# Shaping a nanobody against an OB domain

The target was an OB domain-containing protein from unclassified Acidobacteriota, possibly a single domain of it: MELLETKQSATQTTIDIVGQVKNISTREVSGVTVYCDFQDAAGKSVRVVEGQLDTDPLAPNKISTFKISTRSSPEVKRFNVTFAQIFGGRLVTKDSRKP

The starting binder was a nanobody: EVQLVESGGGLVQPGGSLRLSCAASGRTFSISALAWFRQAPGQEREFVAGIDLRFGKFLYADSVRGRFTNSRDNSKNTLYLQMNSLRAEDTAVYYCAAESPSYDYARGPYNYADYWGQGTLVTVSS

Backbone model:
Amino acid sequence: MELLETKQSATQTTIDIVGQVKNISTREVSGVTVYCDFQDAAGKSVRVVEGQLDTDPLAPNKISTFKISTRSSPEVKRFNVTFAQIFGGRLVTKDSRKP
Amino acid sequence: EVQLVESGGGLVQPGGSLRLSCAASGRTFSISALAWFRQAPGQEREFVAGIDLRFGKFLYADSVRGRFTNSRDNSKNTLYLQMNSLRAEDTAVYYCAAESPSYDYARGPYNYADYWGQGTLVTVSS
Repeated sequence: MELLETKQSATQTTIDIVGQVKNISTREVSGVTVYCDFQDAAGKSVRVVEGQLDTDPLAPNKISTFKISTRSSPEVKRFNVTFAQIFGGRLVTKDSRKP
Repeated sequence: EVQLVESGGGLVQPGGSLRLSCAASGRTFSISALAWFRQAPGQEREFVAGIDLRFGKFLYADSVRGRFTNSRDNSKNTLYLQMNSLRAEDTAVYYCAAESPSYDYARGPYNYADYWGQGTLVTVSS
């Protein structure tokens, strides 16, 4: 998987992470879980939230969007995104996000 | 510590139906997925059907889509597999499997489970 982009937005009640991921393997992937680890300024995990890809199954070389939402918390300052596949463990992810 | 116990296997004629049950016990709150796998003699174990418990998403192998249906009873921690229009090639030992969210190593799709049942034999023969 290749993580192409993430954007964070927040309201008074929610924090949203919207992102794009590409299947850079030669095989279709299905049953993908998106994990967003929301962290404080020191990098300590505050909350881990799970989501799905908007496109599942995802064909080779295709891109899916995803959205992760959580309750707004003043301690949340950072996040990290990872992917896993049902009965397959963590998906190896290339981070290609631009600063 | 999750235990999985399969039941419902047996002998059935082609075109017939069977319903398999997988009862999960122990620390079932820690599992994120349940599935049925099967293994015929001389064949590799293959994924049949499963559910992502967190999202309620059912998944099916192409070979069984339209013939097999997963369902579950949340109050009993039980996964069911309704098998219809059975064929001789469905003959196998059927295993229930469970996965917890442990993601330290990539294994490829349908290649790993944290817990396995002992299996139940399904024989499709005229």

Residues are numbered sequentially along each chain, without an antibody numbering scheme. Both the structures and the effects described here were computed, and no binding was measured.

The site comprised a face of beta strands and the neighboring loops. Target Ile86 and Phe87 projected from one loop to meet the nanobody's CDR1, CDR3 and framework Phe37, while CDR2 lay against target Glu50, Gly51, Gln52 and Asp56. Each mutant was compared with its parent, the best design up to that point. Residues belong to the binder unless marked as the target's.

## CDR2 and CDR3 along the strands

The first mutant combined Leu34 to Ile, Arg54 to Ser and Gly108 to Gln. Arg54 had formed a salt bridge with target Glu50 and hydrogen bonds with target Thr33 and Tyr35; the other two only grazed the target's Phe87 loop. The combination was expected to reduce affinity. No reliable binding pose emerged. Serine lacks arginine's charge and reach, a plausible cause, although the replacements were not separated.

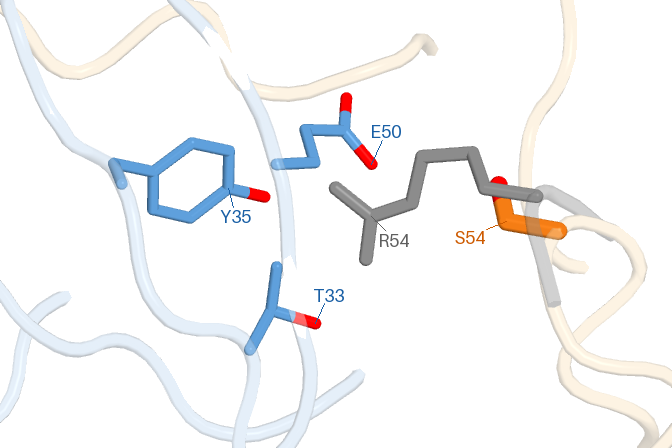
Arg54 to Ser near target Thr33, Tyr35 and Glu50, with the old side chain gray, the new one orange and target residues blue. These views use one predicted model apiece and draw its polar contacts as dashes; only those that persist from model to model count as bonds in the text.

Tyr103 to Phe removed the hydroxyl from a ring resting on target Tyr35. Expected affinity was essentially unchanged. The new ring only brushed target Arg90, suggesting that the original contact contributed little in this pose.

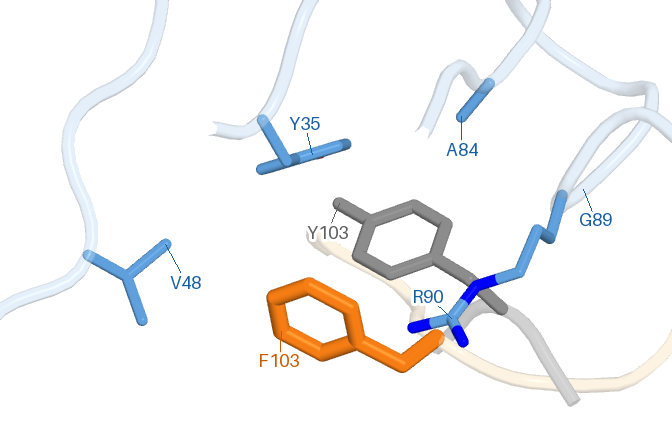
Tyr103 to Phe, with target Tyr35, Val48 and Arg90.

Next came Phe55 to Thr, Pro109 to Asn and Asn111 to Asp. Phe55 had covered target Glu50, Gly51 and Gln52, Pro109 had skimmed the target's Phe87 loop, and Asn111 had made a backbone hydrogen bond with target Phe87. A large reduction in affinity was expected. The model could not place this mutant with confidence. Losing a broad ring may have mattered, as may loosening CDR3 or adding charge to it.

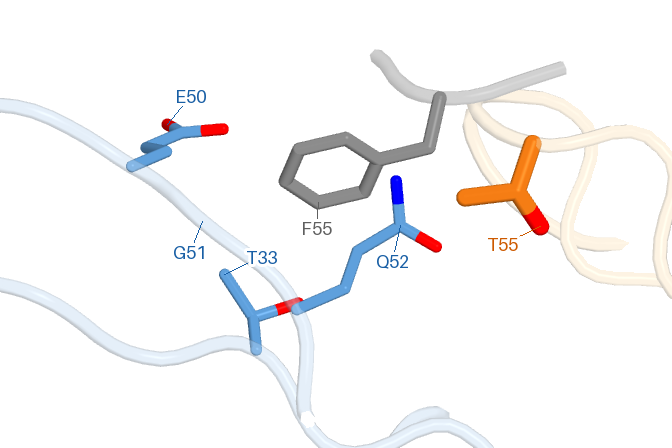
Phe55 to Thr, with target Glu50, Gly51 and Gln52.

## Around target Ile86 and Phe87

Glu99 to Met was paired with Tyr110 to Leu. Glu99 had contacted target Ile86 and Phe87, and both old residues had hydrogen-bonded to the latter's backbone; Tyr110 also bonded to target Ser30. The pair was expected to leave affinity about the same. The pose shifted, Met99 retained the packing, and Leu110 had no consistent partner. New contacts from Phe47 and Leu59 to target Phe87 perhaps offset the lost bonds.

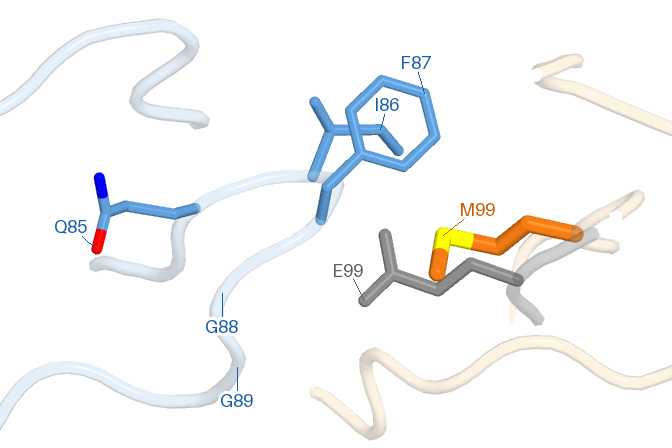
Glu99 to Met, with target Ile86, Phe87 and Gly88.

Another mutant carried Ala35 to Ile, Arg107 to His and Ala113 to Phe. Both alanines had lain against target Phe87, and Arg107 had shared a backbone hydrogen bond with target Gly88. These changes were expected to reduce affinity. The pose became uncertain, possibly because the larger side chains filled space needed by the target's ring.

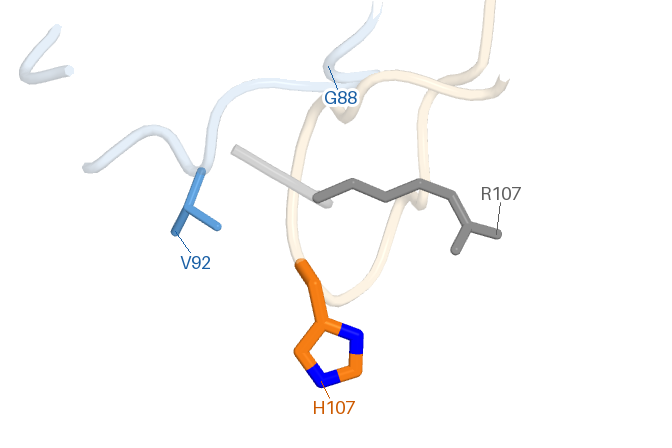
Arg107 to His near target Gly88 and Val92, with the mutant laid onto the parent's pose.

Ile51 to Asp, Phe55 to Ile and Ala97 to Val altered the ring over target Gly51 and two residues at the fringes of target Ile86 and Phe87. Together they were expected to reduce affinity sharply. No dependable complex was obtained. Besides the loss of the ring, a charge at the normally inward-facing position 51 might have disturbed CDR2.

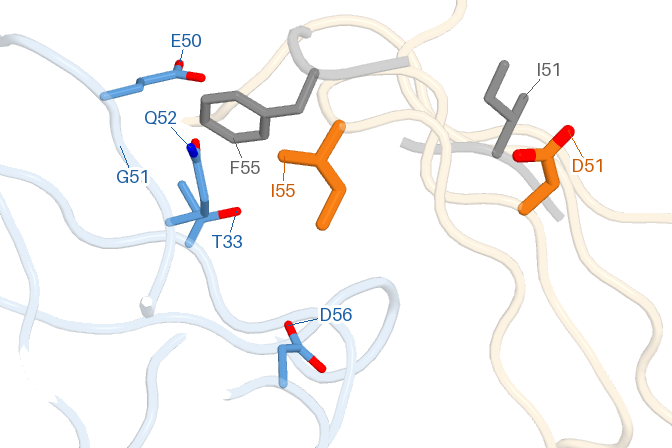
Phe55 to Ile and Ile51 to Asp, with target Thr33, Glu50, Gly51 and Gln52.

Phe55 to Ile was also combined with Leu59 to Ile and Tyr103 to Leu. The old side chains had touched target Glu50 through Gln52, target Ile86 and target Tyr35, respectively. Reduced affinity was expected. Again the pose was unresolved. Every mutant lacking an aromatic residue at 55 had lost ground, which implicated that ring, though each carried other replacements.

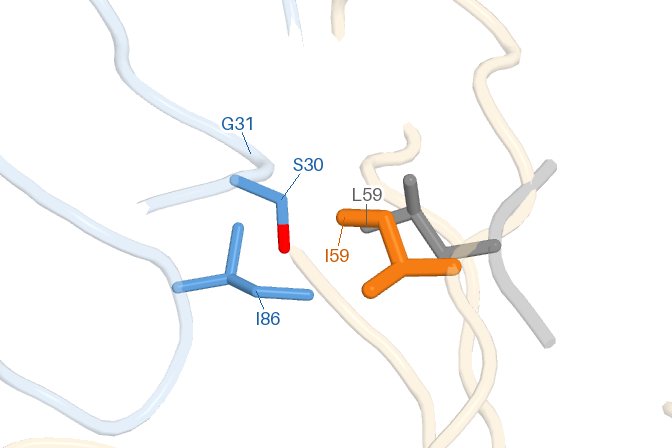
Leu59 to Ile, with target Ser30, Gly31 and Ile86.

Asp114 to Tyr changed a CDR3 residue with no persistent target contact. It was expected to enhance affinity. In an adjusted pose, Tyr114 and Ala97 both met target Phe87, and Tyr112 hydrogen-bonded to target Tyr35, although Lys57 lost its salt bridge to target Asp56. An aromatic wall probably enclosed the target's hydrophobic ring better than a carboxylate could. This mutant became the parent.

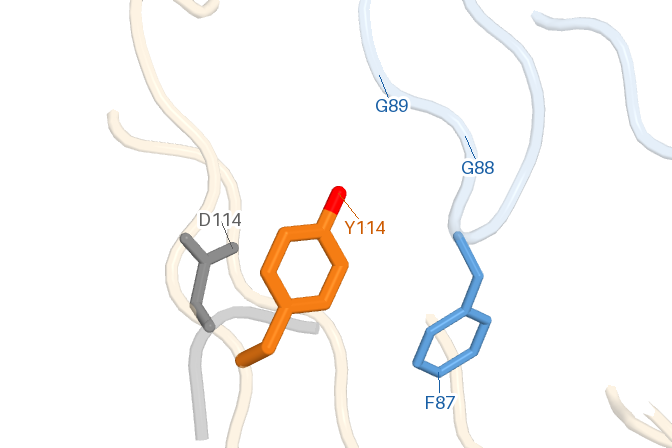
Asp114 to Tyr, with target Phe87, Gly88 and Gly89.

Ala33 to Ser and Pro109 to Leu followed. Ala33 had sat against target Ile86 and Phe87, and Pro109 now rested on target Tyr35. Enhanced affinity was expected, and both replacements were kept. Ser33 preserved the alanine's contacts, while Leu109 scarcely reached target Arg90. Tyr103 gained a hydrogen bond to target Asp37 as Tyr112 lost its bond to target Tyr35. Removing proline may have let CDR3 resettle, but the contacts offered no clear explanation.

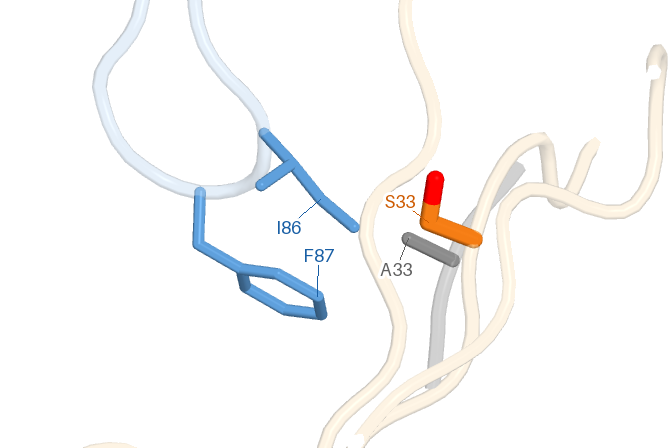
Ala33 to Ser, with target Ile86 and Phe87.

## The rim of the site

Asp52 to Leu, Gly108 to His and Tyr112 to Phe were made together. Asp52 had been just within reach of target Thr33, Gly108 had no regular partner, and Tyr112 had lain on target Gly89. The set was expected to enhance affinity, and it was carried forward.

Leu52 packed against target Gly31 and Ile86, and Phe112 covered target Ala84 and Gly89. His108 hydrogen-bonded to target Asp37, Gln39, Ser45 and the backbone of Gly43. Arg54 gave up its bonds to target Thr33 and Tyr35. Matching nonpolar side chains to nonpolar surface, and histidine to a polar patch, probably helped, though no single replacement could be credited.

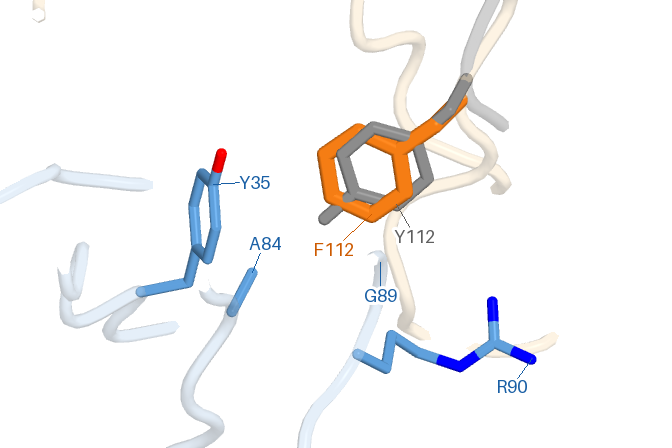
Tyr112 to Phe, with target Tyr35, Ala84, Gly89 and Arg90.

## CDR1 and CDR2 beside target Ile86

Ser33 to Leu enlarged a residue touching target Ile86 and Phe87, while Ala98 to Ser altered one with only marginal contact to the latter. The pair was expected to reduce affinity greatly. Leu33 still touched both residues, but Ala35 lost contact with target Phe87. The bulkier side chain may have kept that ring from seating fully.

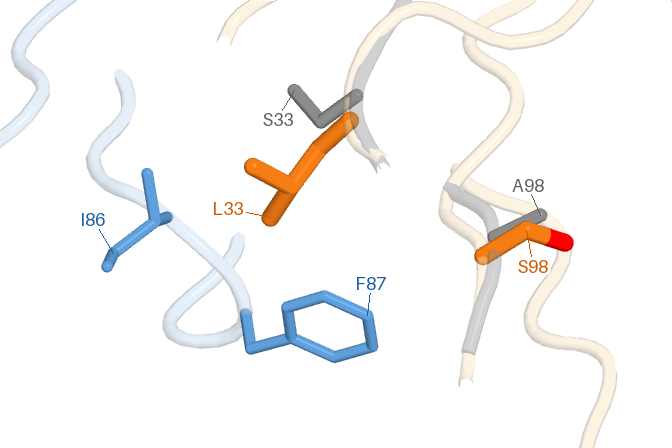
Ser33 to Leu and Ala98 to Ser, with target Ile86 and Phe87.

The next mutant had Lys57 to Glu, Leu59 to Asn and Tyr103 to Glu. Lys57 had adjoined target Asp56, Leu59 had covered target Gly31 and Ile86, and Tyr103 had bonded to target Asp37 while resting on target Val48. Expected affinity fell steeply. Glu57 and Asn59 found hydrogen bonds to target Gln52 and Gly31, respectively, but Glu57 sat near the like charge of target Asp56. Glu103 disengaged, and His108 lost part of its network. Repulsion and lost packing probably outweighed the new bonds.

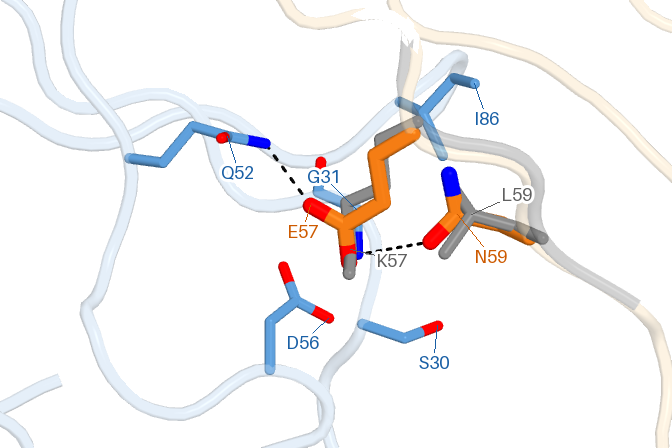
Leu59 to Asn and Lys57 to Glu, with target Gly31, Gln52, Asp56 and Ile86.

Ser33 to Tyr, Phe55 to Tyr and Leu109 to Gln changed the contacts with target Ile86 and Phe87, target Glu50 through Gln52, and target Arg90, respectively. This mutant was expected to reduce affinity substantially. Tyr33 bonded to target Thr33, Tyr55 bonded to the backbone of target Glu50, and Gln109 stayed against target Arg90. Leu52 lost touch with target Gly31, perhaps through crowding.

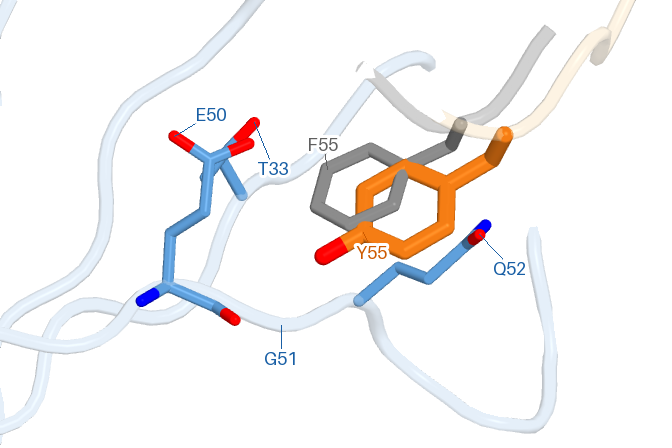
Phe55 to Tyr, with target Thr33, Glu50, Gly51 and Gln52.

Ser33 to Tyr was then made alone, at the same contact with target Ile86 and Phe87. Here too the expected reduction in affinity was large. Tyr33 kept that packing and bonded to target Thr33, so the contacts alone did not explain the loss. Taken with the leucine mutant, the result suggested that only a small residue fitted well.

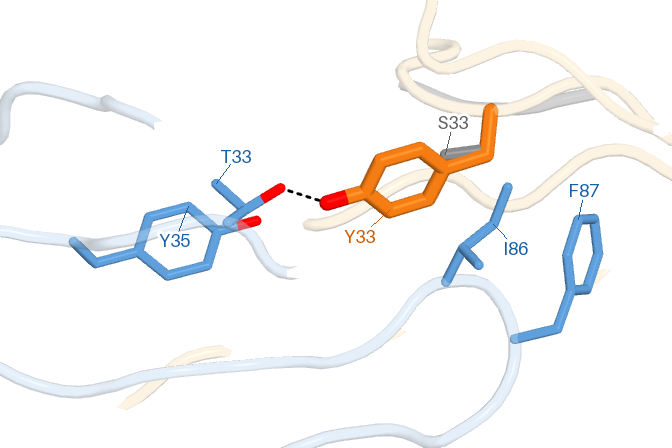
Ser33 to Tyr, with target Thr33, Ile86 and Phe87.

Phe55 to Tyr alone added a hydroxyl to the ring over target Glu50, Gly51 and Gln52. No appreciable change in affinity was expected, and the parent was retained. Tyr55 hydrogen-bonded to target Glu50 and still covered the other two residues. Either ring apparently suited the flat surface left by the target's glycine.

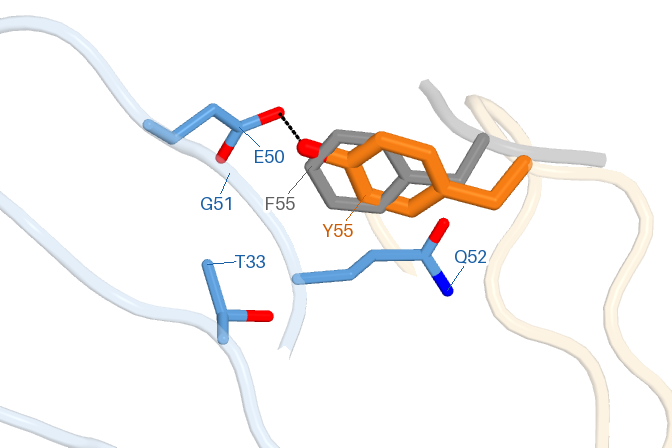
Phe55 to Tyr as a single replacement, with target Glu50, Gly51 and Gln52.

## CDR3 over target Tyr35

Leu34 to Met, Pro101 to Val and Tyr110 to Leu were combined. Leu34 and Pro101 had lightly touched target Phe87 and Tyr35, respectively, while Tyr110 now lay on target Tyr35 and Val48. The combination was expected to enhance affinity, and all three were kept. Met34 remained peripheral, but Val101 and Leu110 both packed on target Tyr35, with Leu110 also reaching target Thr82. Tyr105 gained contact with target Val48. Closer nonpolar packing was a likely reason. Leu110 had lacked a partner in the earlier mutant, so its role seemed to depend on the surrounding loop.

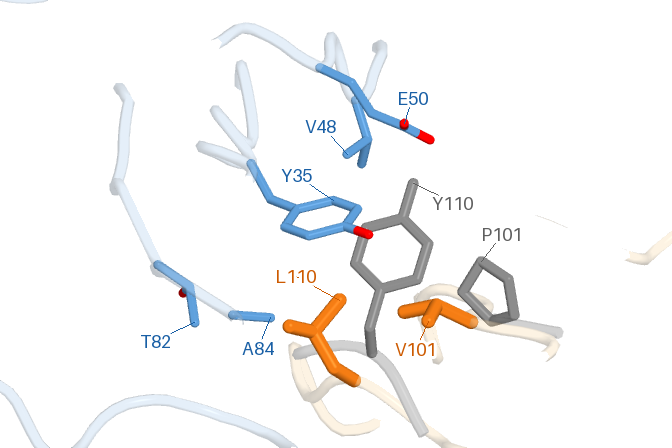
Tyr110 to Leu and Pro101 to Val, with target Tyr35, Val48 and Thr82.

## The interface as a whole

That mutant was the best overall, with a confidently modelled interface and far higher expected affinity than the starting nanobody: EVQLVESGGGLVQPGGSLRLSCAASGRTFSISSMAWFRQAPGQEREFVAGILLRFGKFLYADSVRGRFTNSRDNSKNTLYLQMNSLRAEDTAVYYCAAESVSYDYARHLLNFAYYWGQGTLVTVSS

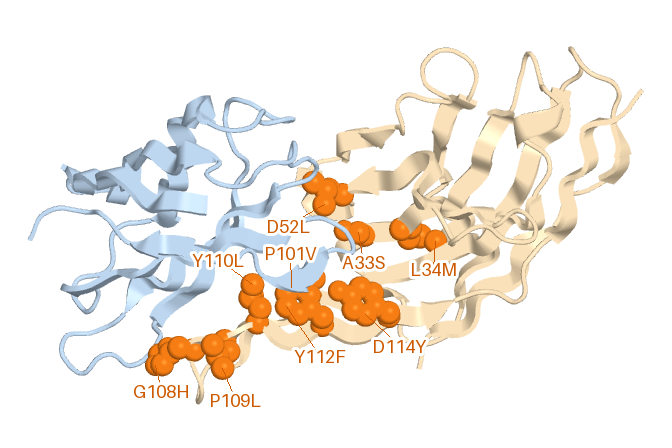
The final complex, with the target pale blue, the binder pale orange and side chains that differ from the start as orange spheres.

The predictions favored a pocket for target Phe87, lined by small residues at 35 and 97, aromatic Phe37 and Tyr114, and Glu99 bonding to the target backbone. Beside it, target Ile86 was best served by alanine or serine at 33 and leucines at 52 and 59. Along CDR2, the favored designs kept an aromatic ring at 55 over target Gly51 and positive residues at 54 and 57, facing target Glu50 and Asp56.

In CDR3, they placed aliphatic side chains at 101 and 110 on target Tyr35, Phe112 over target Ala84 and Gly89, and the hydrogen-bonding groups of Tyr103 and His108 toward target Asp37. The clearest thing to avoid was bulk at 33, even when it added a hydrogen bond. Less directly, since they came from combined replacements, the predictions also disfavored crowding the pocket at 35 and 113, removing the ring at 55, and pointing acidic side chains at the target's aspartates.